Student: The target is a bacterial nicotinamidase, and the binder is a nanobody.

Target sequence: MGKDVKKALVIIDVQKDFCEGGVLPASDTFSLIEPLNDAINWCVKNDILCVFTRDWHPVNHASFIEFGGTWKPHCVQGSEGAEFAEGLFIPGHSLIIDIETDSNKLNTTYSAFENTNLESKLDRLGIKEIAAAGIATDYCVRATVLDALKYGFKCTVLTDMVRAIDVMEIDSIEALGEMEDTGAKLLTSEEWMNVS

Starting nanobody: QVQLVETGGGSVQAGDSLTLSCAASERNFRKYDVGWYRQVPGKEREPVAALPRIGGIANYADSVEGRFTISRDNAKNTMYLRMSSLKPEDTAVYYCAAGNPYITPGRLDYWGQGTQVTVSS

In silico complex, binder last:
Amino acid sequence: MGKDVKKALVIIDVQKDFCEGGVLPASDTFSLIEPLNDAINWCVKNDILCVFTRDWHPVNHASFIEFGGTWKPHCVQGSEGAEFAEGLFIPGHSLIIDIETDSNKLNTTYSAFENTNLESKLDRLGIKEIAAAGIATDYCVRATVLDALKYGFKCTVLTDMVRAIDVMEIDSIEALGEMEDTGAKLLTSEEWMNVS
Amino acid sequence: QVQLVETGGGSVQAGDSLTLSCAASERNFRKYDVGWYRQVPGKEREPVAALPRIGGIANYADSVEGRFTISRDNAKNTMYLRMSSLKPEDTAVYYCAAGNPYITPGRLDYWGQGTQVTVSS
Repeated sequence: MGKDVKKALVIIDVQKDFCEGGVLPASDTFSLIEPLNDAINWCVKNDILCVFTRDWHPVNHASFIEFGGTWKPHCVQGSEGAEFAEGLFIPGHSLIIDIETDSNKLNTTYSAFENTNLESKLDRLGIKEIAAAGIATDYCVRATVLDALKYGFKCTVLTDMVRAIDVMEIDSIEALGEMEDTGAKLLTSEEWMNVS
Repeated sequence: QVQLVETGGGSVQAGDSLTLSCAASERNFRKYDVGWYRQVPGKEREPVAALPRIGGIANYADSVEGRFTISRDNAKNTMYLRMSSLKPEDTAVYYCAAGNPYITPGRLDYWGQGTQVTVSS
């Protein structure tokens, strides 16, 4: 029996502060939860690793206004805003990746790979391919997919399972184009599950 | 690579209003996060106001909330700080700042040279 390429589903920053009603919301985020749960359950049934990333900031994070940044406090460690979105299914053996946990680091990042152990954990597990979903298409998803491609992962963006900030209406279109031009595949979750 | 030039500083009396302007050289200025900082000699530079692209809502330091308003005019590549109900403790050099939000989240990398605001009692 031949070996299948090992895959993971990476669900990026689906947290209350990035959902409608939060501090830095993307649009149309509540509609994401049920399709995400369906894809997560499919992954569990098929022994595909689910990875959940979250912004997990100290109270004095460099992006916050009182510490020289531009944003109100959000995704603060232990706060309600940092919690995963209500109703999101987190399987018991999921990998959780905390992003931007350091109070002394001025060079902030959107990427789940930067200053985390995500790359090394995926490599040790023999994972060669990832599918990306979550918030926001034009920021954290974009940055994470571009870094994954740089590390040599085969990447698929699940186009029905990303939600954008879209400060400008074209921002998500440009972000998806950049990811595809850099080597990511753009598939719906249904298409991805059918070829996996 | 973004050049920022502040104008509008000067001397005023407590209770007066003053508006600072900051002109930017970058033609894609509309995509940038912007902010204002101030520095009293011998102290560290402190935040005053920021207007990030993400979220779209101005954020203010507690000491100026309700008195100061940050705004921008993208057609003129200019940002503003309207300061009302000025107090002697608002005396400082005021700096405008900008940052590209697609490169580093919530950080401002480019700074002007500053303009002095002096508030007499």

What is the site like?

Tutor: It is mostly loops. Target residues I65 to K72 offer backbone hydrogen bonds and the side chains of T70 and W71. The site also includes T108 to Y110, hydrophobic L24, Y139, I165, V167 and M168, and acidic D171 and E174. Numbering is sequential along each chain, with no antibody scheme. All structures and binding changes here are computed, and none is confirmed by measurement.

Student: Each trial is compared with the parent sequence, the best so far. What does L108Q in CDR3 do?

Tutor: It is predicted to be very harmful. Binder L108 rests against target T70, whereas glutamine only grazes T70 and G68. Leucine's nonpolar surface probably suits threonine's methyl group better than an amide does.

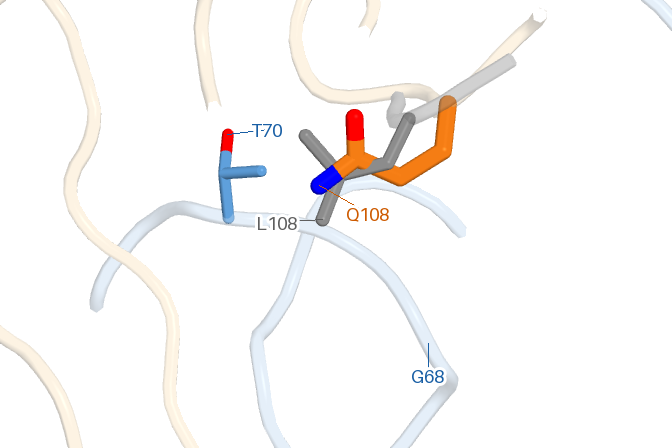
L108Q is shown near target G68 and T70, with the old side chain gray, the new one orange and target residues blue. Here and below, any dashes link polar atoms that lie close in one sampled model; a bond that most other predictions lack is treated as absent in the text.

Student: What about P52K in CDR2, with P105W and G106S in CDR3?

Tutor: The predicted effect is strongly negative. Binder P52 and P105 both meet target W71, and G106 makes a backbone hydrogen bond with target T70. The variant has no reliable placement. Larger side chains may crowd this area, but none can be singled out.

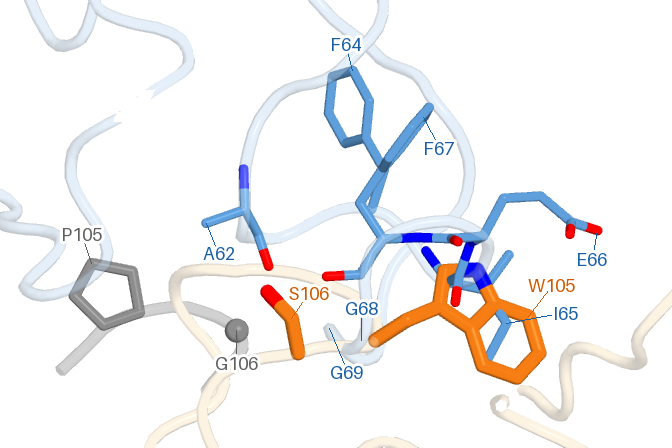
P105W and G106S are overlaid on the parent's pose near target A62 and F64 to G69.

Student: And R53T in CDR2, with T104S and G106L?

Tutor: This variant is expected to be a much weaker binder. Binder T53 keeps arginine's contact with target V167, and S104 stays peripheral. L106 reaches target A62, S63 and T108 but loses glycine's bond to T70, while binder P105 loses its bond to target T108. The leucine may be displacing the loop.

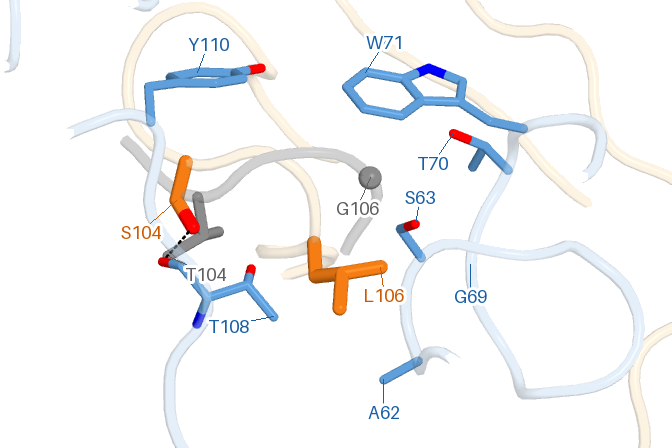
G106L and T104S are shown near target A62, S63, T70, T108 and Y110.

Student: How do K31R in CDR1 and Y102R in CDR3 fare?

Tutor: They are predicted to improve binding, and both enter the parent sequence. Binder K31 has no lasting contact, but R31 lies against target M168 and forms a salt bridge with D171. R102 trades tyrosine's contacts with target Y139 and D171 for a salt bridge with E174. Binder R30 also gains target M168. Long, positive side chains plausibly suit this acidic patch, though the credit is shared.

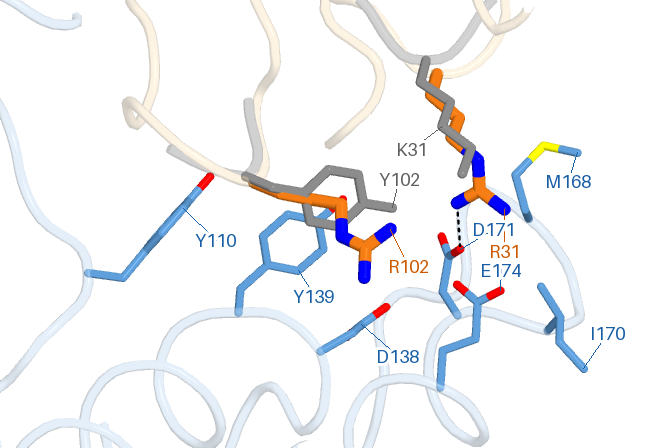
Y102R and K31R are shown near target Y139, M168, D171 and E174.

Student: What follows from R31N with I54M in CDR2?

Tutor: They are predicted to impair binding severely, and the parent stays. Asparagine cannot reproduce binder R31's salt bridge, and flexible methionine may fit less well than I54 among target L24, W71, Y139 and I165. Without a dependable pose, both explanations are tentative.

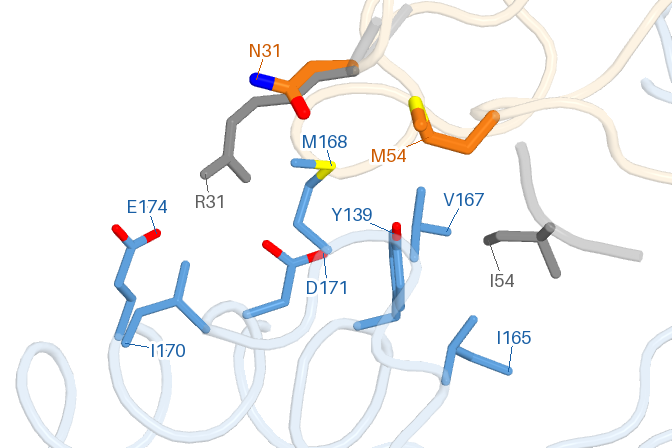
I54M and R31N are overlaid on the parent's pose near target Y139, I165, M168 and D171.

Student: And R31K, R102N and L108N?

Tutor: The predicted effect is heavily negative. The parent's arginines pair with target D171 and E174, and its leucine covers T70. The new contacts are uncertain, but the asparagines remove a charge and a nonpolar surface, and either loss could matter.

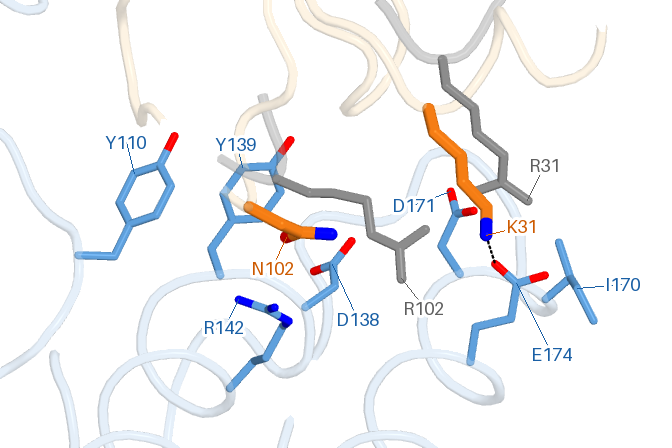
R102N and R31K are shown near target R142, D171 and E174.

Student: What about R31K with P52L and P105K?

Tutor: Together they are predicted to be very harmful. Binder K31 pairs with target E174 instead of D171, and L52 keeps target W71 but loses T70. K105 reaches past proline's contacts to a salt bridge with target D55 and hydrogen bonds with H57 and H74. Meanwhile, binder I54 loses target L24 and W71. The new polar bonds may not repay the cost of burying lysine and disturbing the packing.

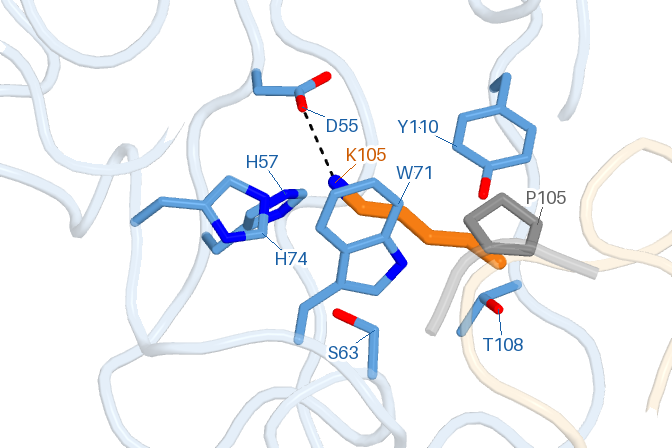
P105K is shown among target D55, H57, W71, H74 and T108.

Student: How about I54L, R107S and L108I?

Tutor: A far weaker binder is expected, with no trustworthy pose. Binder R107 hydrogen-bonds to the backbone of target A62 and F67, probably beyond serine's reach. The other replacements keep hydrophobicity but alter branching, against target Y139 and T70 respectively.

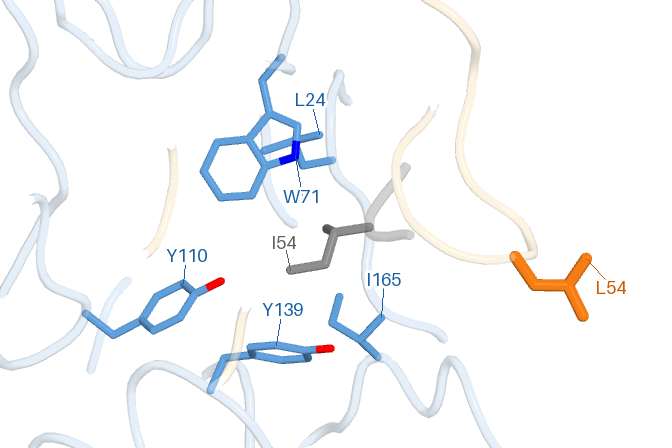
I54L is overlaid on the parent's pose near target L24, W71, Y139 and I165.

Student: And P101K, P105L and G106Q, all in CDR3?

Tutor: These are predicted to impair binding greatly. The original residues make backbone hydrogen bonds to target Y110, T108 and T70, respectively. The variant's position is unresolved, but replacing prolines and glycine could reshape the loop that presents those bonds.

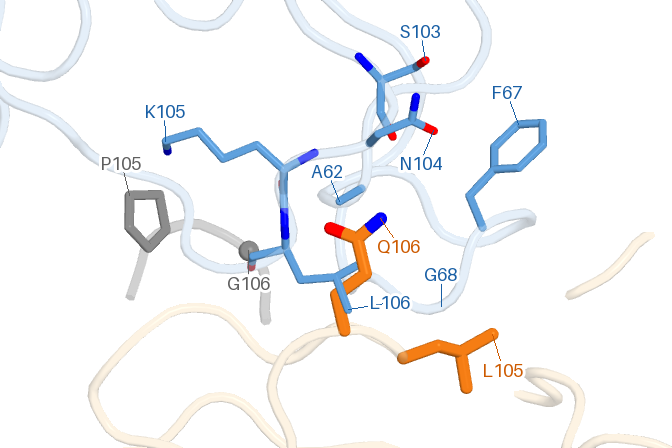
P105L and G106Q are overlaid on the parent's pose near target A62, F67, G68 and S103 to L106.

Student: What do P105Y, G106S and L108K do?

Tutor: Their predicted effect is sharply negative, and no convincing complex emerges. They add bulk where the parent meets target W71 and T108, and put a charge where leucine touches T70. Crowding and lost nonpolar contact are both plausible.

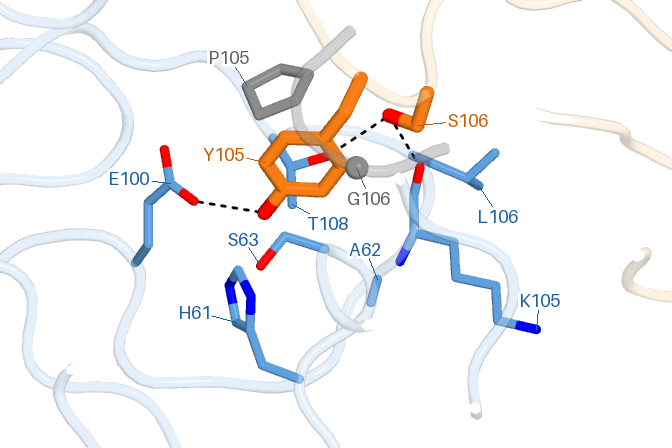
P105Y and G106S are shown near target A62, S63, L106 and T108.

Student: And A50F in CDR2 with T104I?

Tutor: The pair is predicted to be highly harmful. Binder A50 sits against target T70, while T104 only brushes target T108. A phenyl ring may not fit in alanine's space, though no firm pose supports that inference.

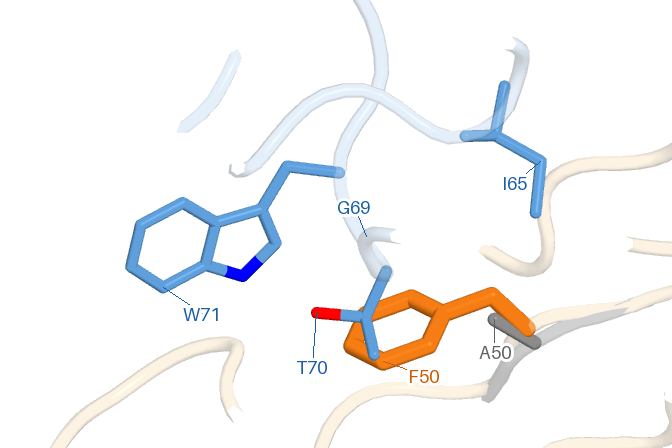
A50F is overlaid on the parent's pose near target I65, G69, T70 and W71.

Student: What if I54L and L108I come with R102Y?

Tutor: The result is expected to be a much weaker binder, without a credible placement. Tyrosine cannot make binder R102's salt bridge to target E174, but the starting design has tyrosine there and docks. That casts suspicion on the reshaped hydrophobic side chains, without separating them.

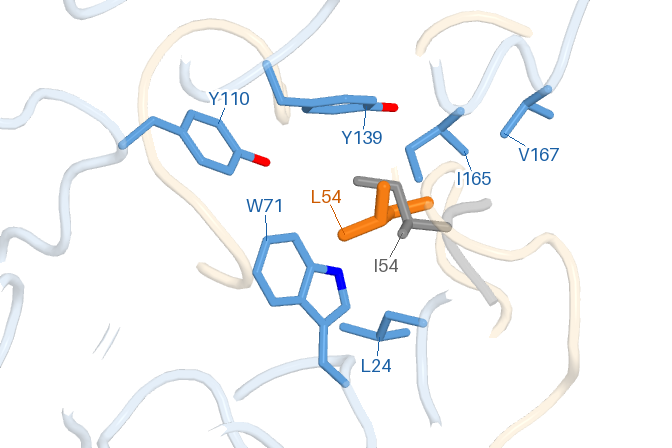
I54L is shown near target L24, W71, Y139 and I165.

Student: What does N100D in CDR3 do?

Tutor: It is predicted to be helpful and joins the parent sequence. Neither side chain holds a steady contact with the target. Binder R102 gains target Y139, while binder I54 loses target W71. Aspartate may influence the loop's shape, but the contacts do not explain the gain.

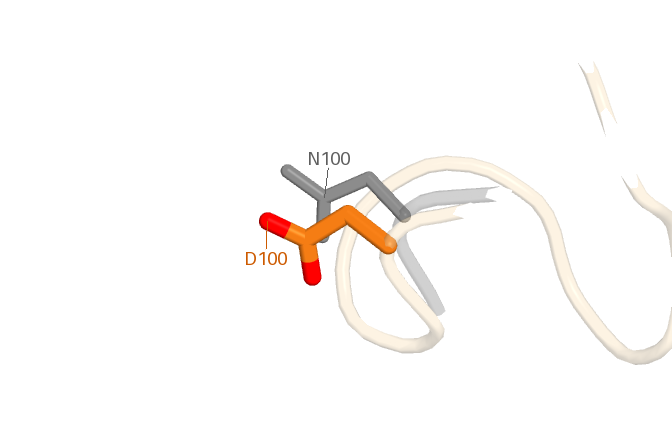
N100D is shown with no target residue close enough to draw.

Student: And I54Y and I57W in CDR2, with P105Y?

Tutor: They are predicted to impair binding greatly, so the parent is unchanged. Binder Y54 gains target W71 but loses L24, and position 57, previously free, meets target P25. Y105 adds hydrogen bonds to target D55, H57 and H74, yet binder G106 loses its backbone bond with T70. The rings may gain contacts at the expense of the loop's seating.

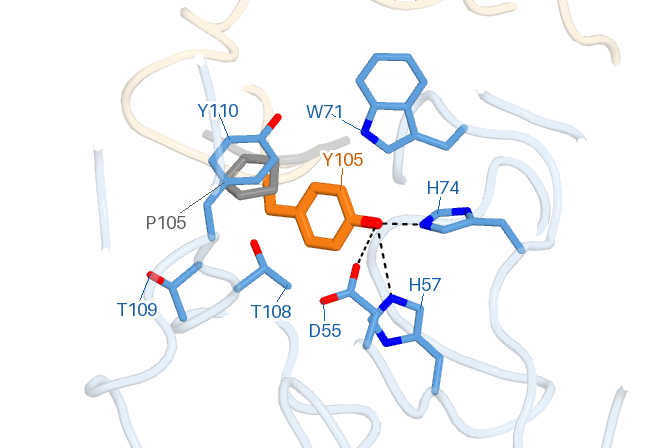
P105Y is shown among target D55, H57, W71, H74 and T108 to Y110.

Student: What about G99A alone, in CDR3?

Tutor: The predicted effect is negative. Neither residue steadily touches the target. Binder Y37 gains a bond to target G69's backbone and binder I54 regains target W71, so the contacts leave the decline unexplained.

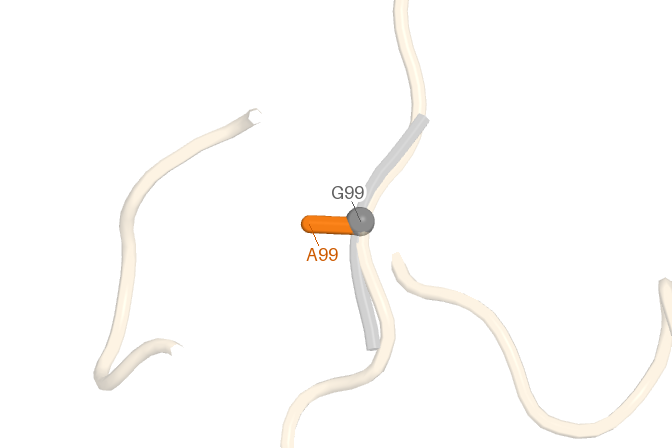
G99A is shown with no target residue close enough to draw.

Student: And R30G, N59D and P101A, across the three CDRs?

Tutor: That combination is predicted to be very harmful. Binder position 30 loses target M168. D59 gains a salt bridge with target K72 but lacks asparagine's bond to T70's backbone, plausibly because aspartate cannot donate it. A101 keeps the backbone bond to target Y110.

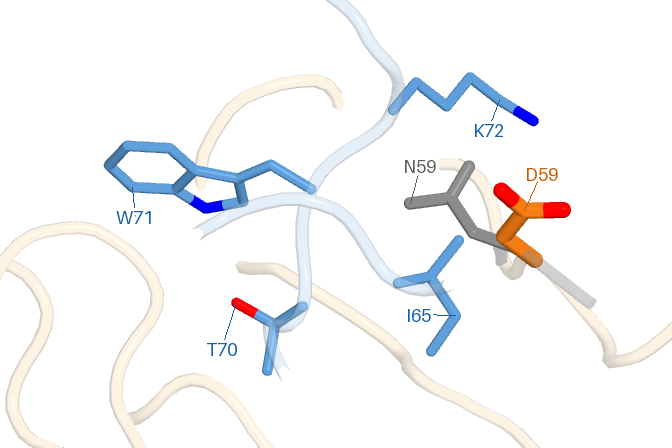
N59D is shown near target I65, T70, W71 and K72.

Student: What about R53L, G99A and P105A?

Tutor: This variant is expected to be a stronger binder and becomes the parent sequence. Binder L53 keeps arginine's contact with hydrophobic target V167. A105 loses target W71 but retains T108 to Y110, including the backbone bond. Binder G106 adds a bond to target T70, and binder R107 gains target L106. A99 still has no steady contact and is unfavorable alone, so the benefit probably comes from its companions or the combination.

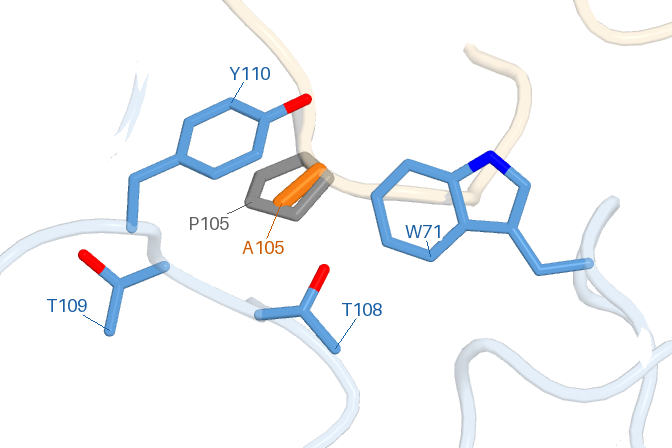
P105A is shown near target W71, T108, T109 and Y110.

Student: Which design is best overall?

Tutor: The one carrying K31R, R53L, G99A, N100D, Y102R and P105A. It is predicted to bind far better than the start, with a confidently modelled interface.

Final sequence: QVQLVETGGGSVQAGDSLTLSCAASERNFRRYDVGWYRQVPGKEREPVAALPLIGGIANYADSVEGRFTISRDNAKNTMYLRMSSLKPEDTAVYYCAAADPRITAGRLDYWGQGTQVTVSS

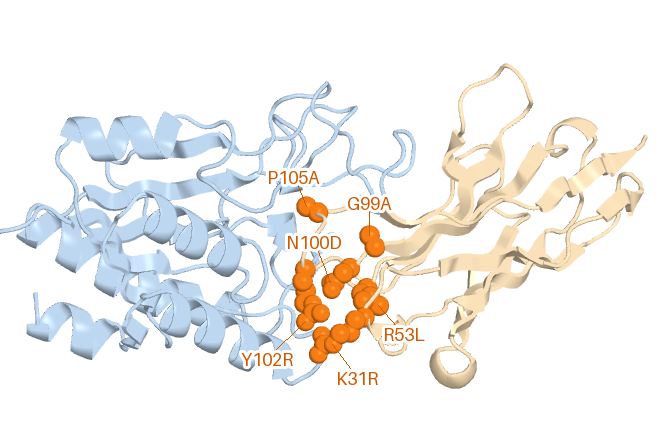
The whole final complex shows the target in pale blue and the binder in pale orange, with changed side chains as orange spheres.

Student: So what does this target want from a binder?

Tutor: The predictions favor a close fit around target T70, supplied by the binder's small A50, compact P52, hydrogen-bonding N59, G106 and nonpolar L108. Binder Y37 and R107 bond to the same loop's backbone, while P101 and a small residue at 105 hold target T108 to Y110. They also favor binder L53 and I54 against the hydrophobic patch, arginines at 31 and 102 facing target D171 and E174, and aspartate at 100 away from the interface.

The predictions disfavor glutamine at binder position 108 and, less certainly because those replacements come in groups, bulk at 50, 52, 105 or 106 and replacing I54. Extra contacts appear to be a poor trade when they disturb the backbone hydrogen bonds.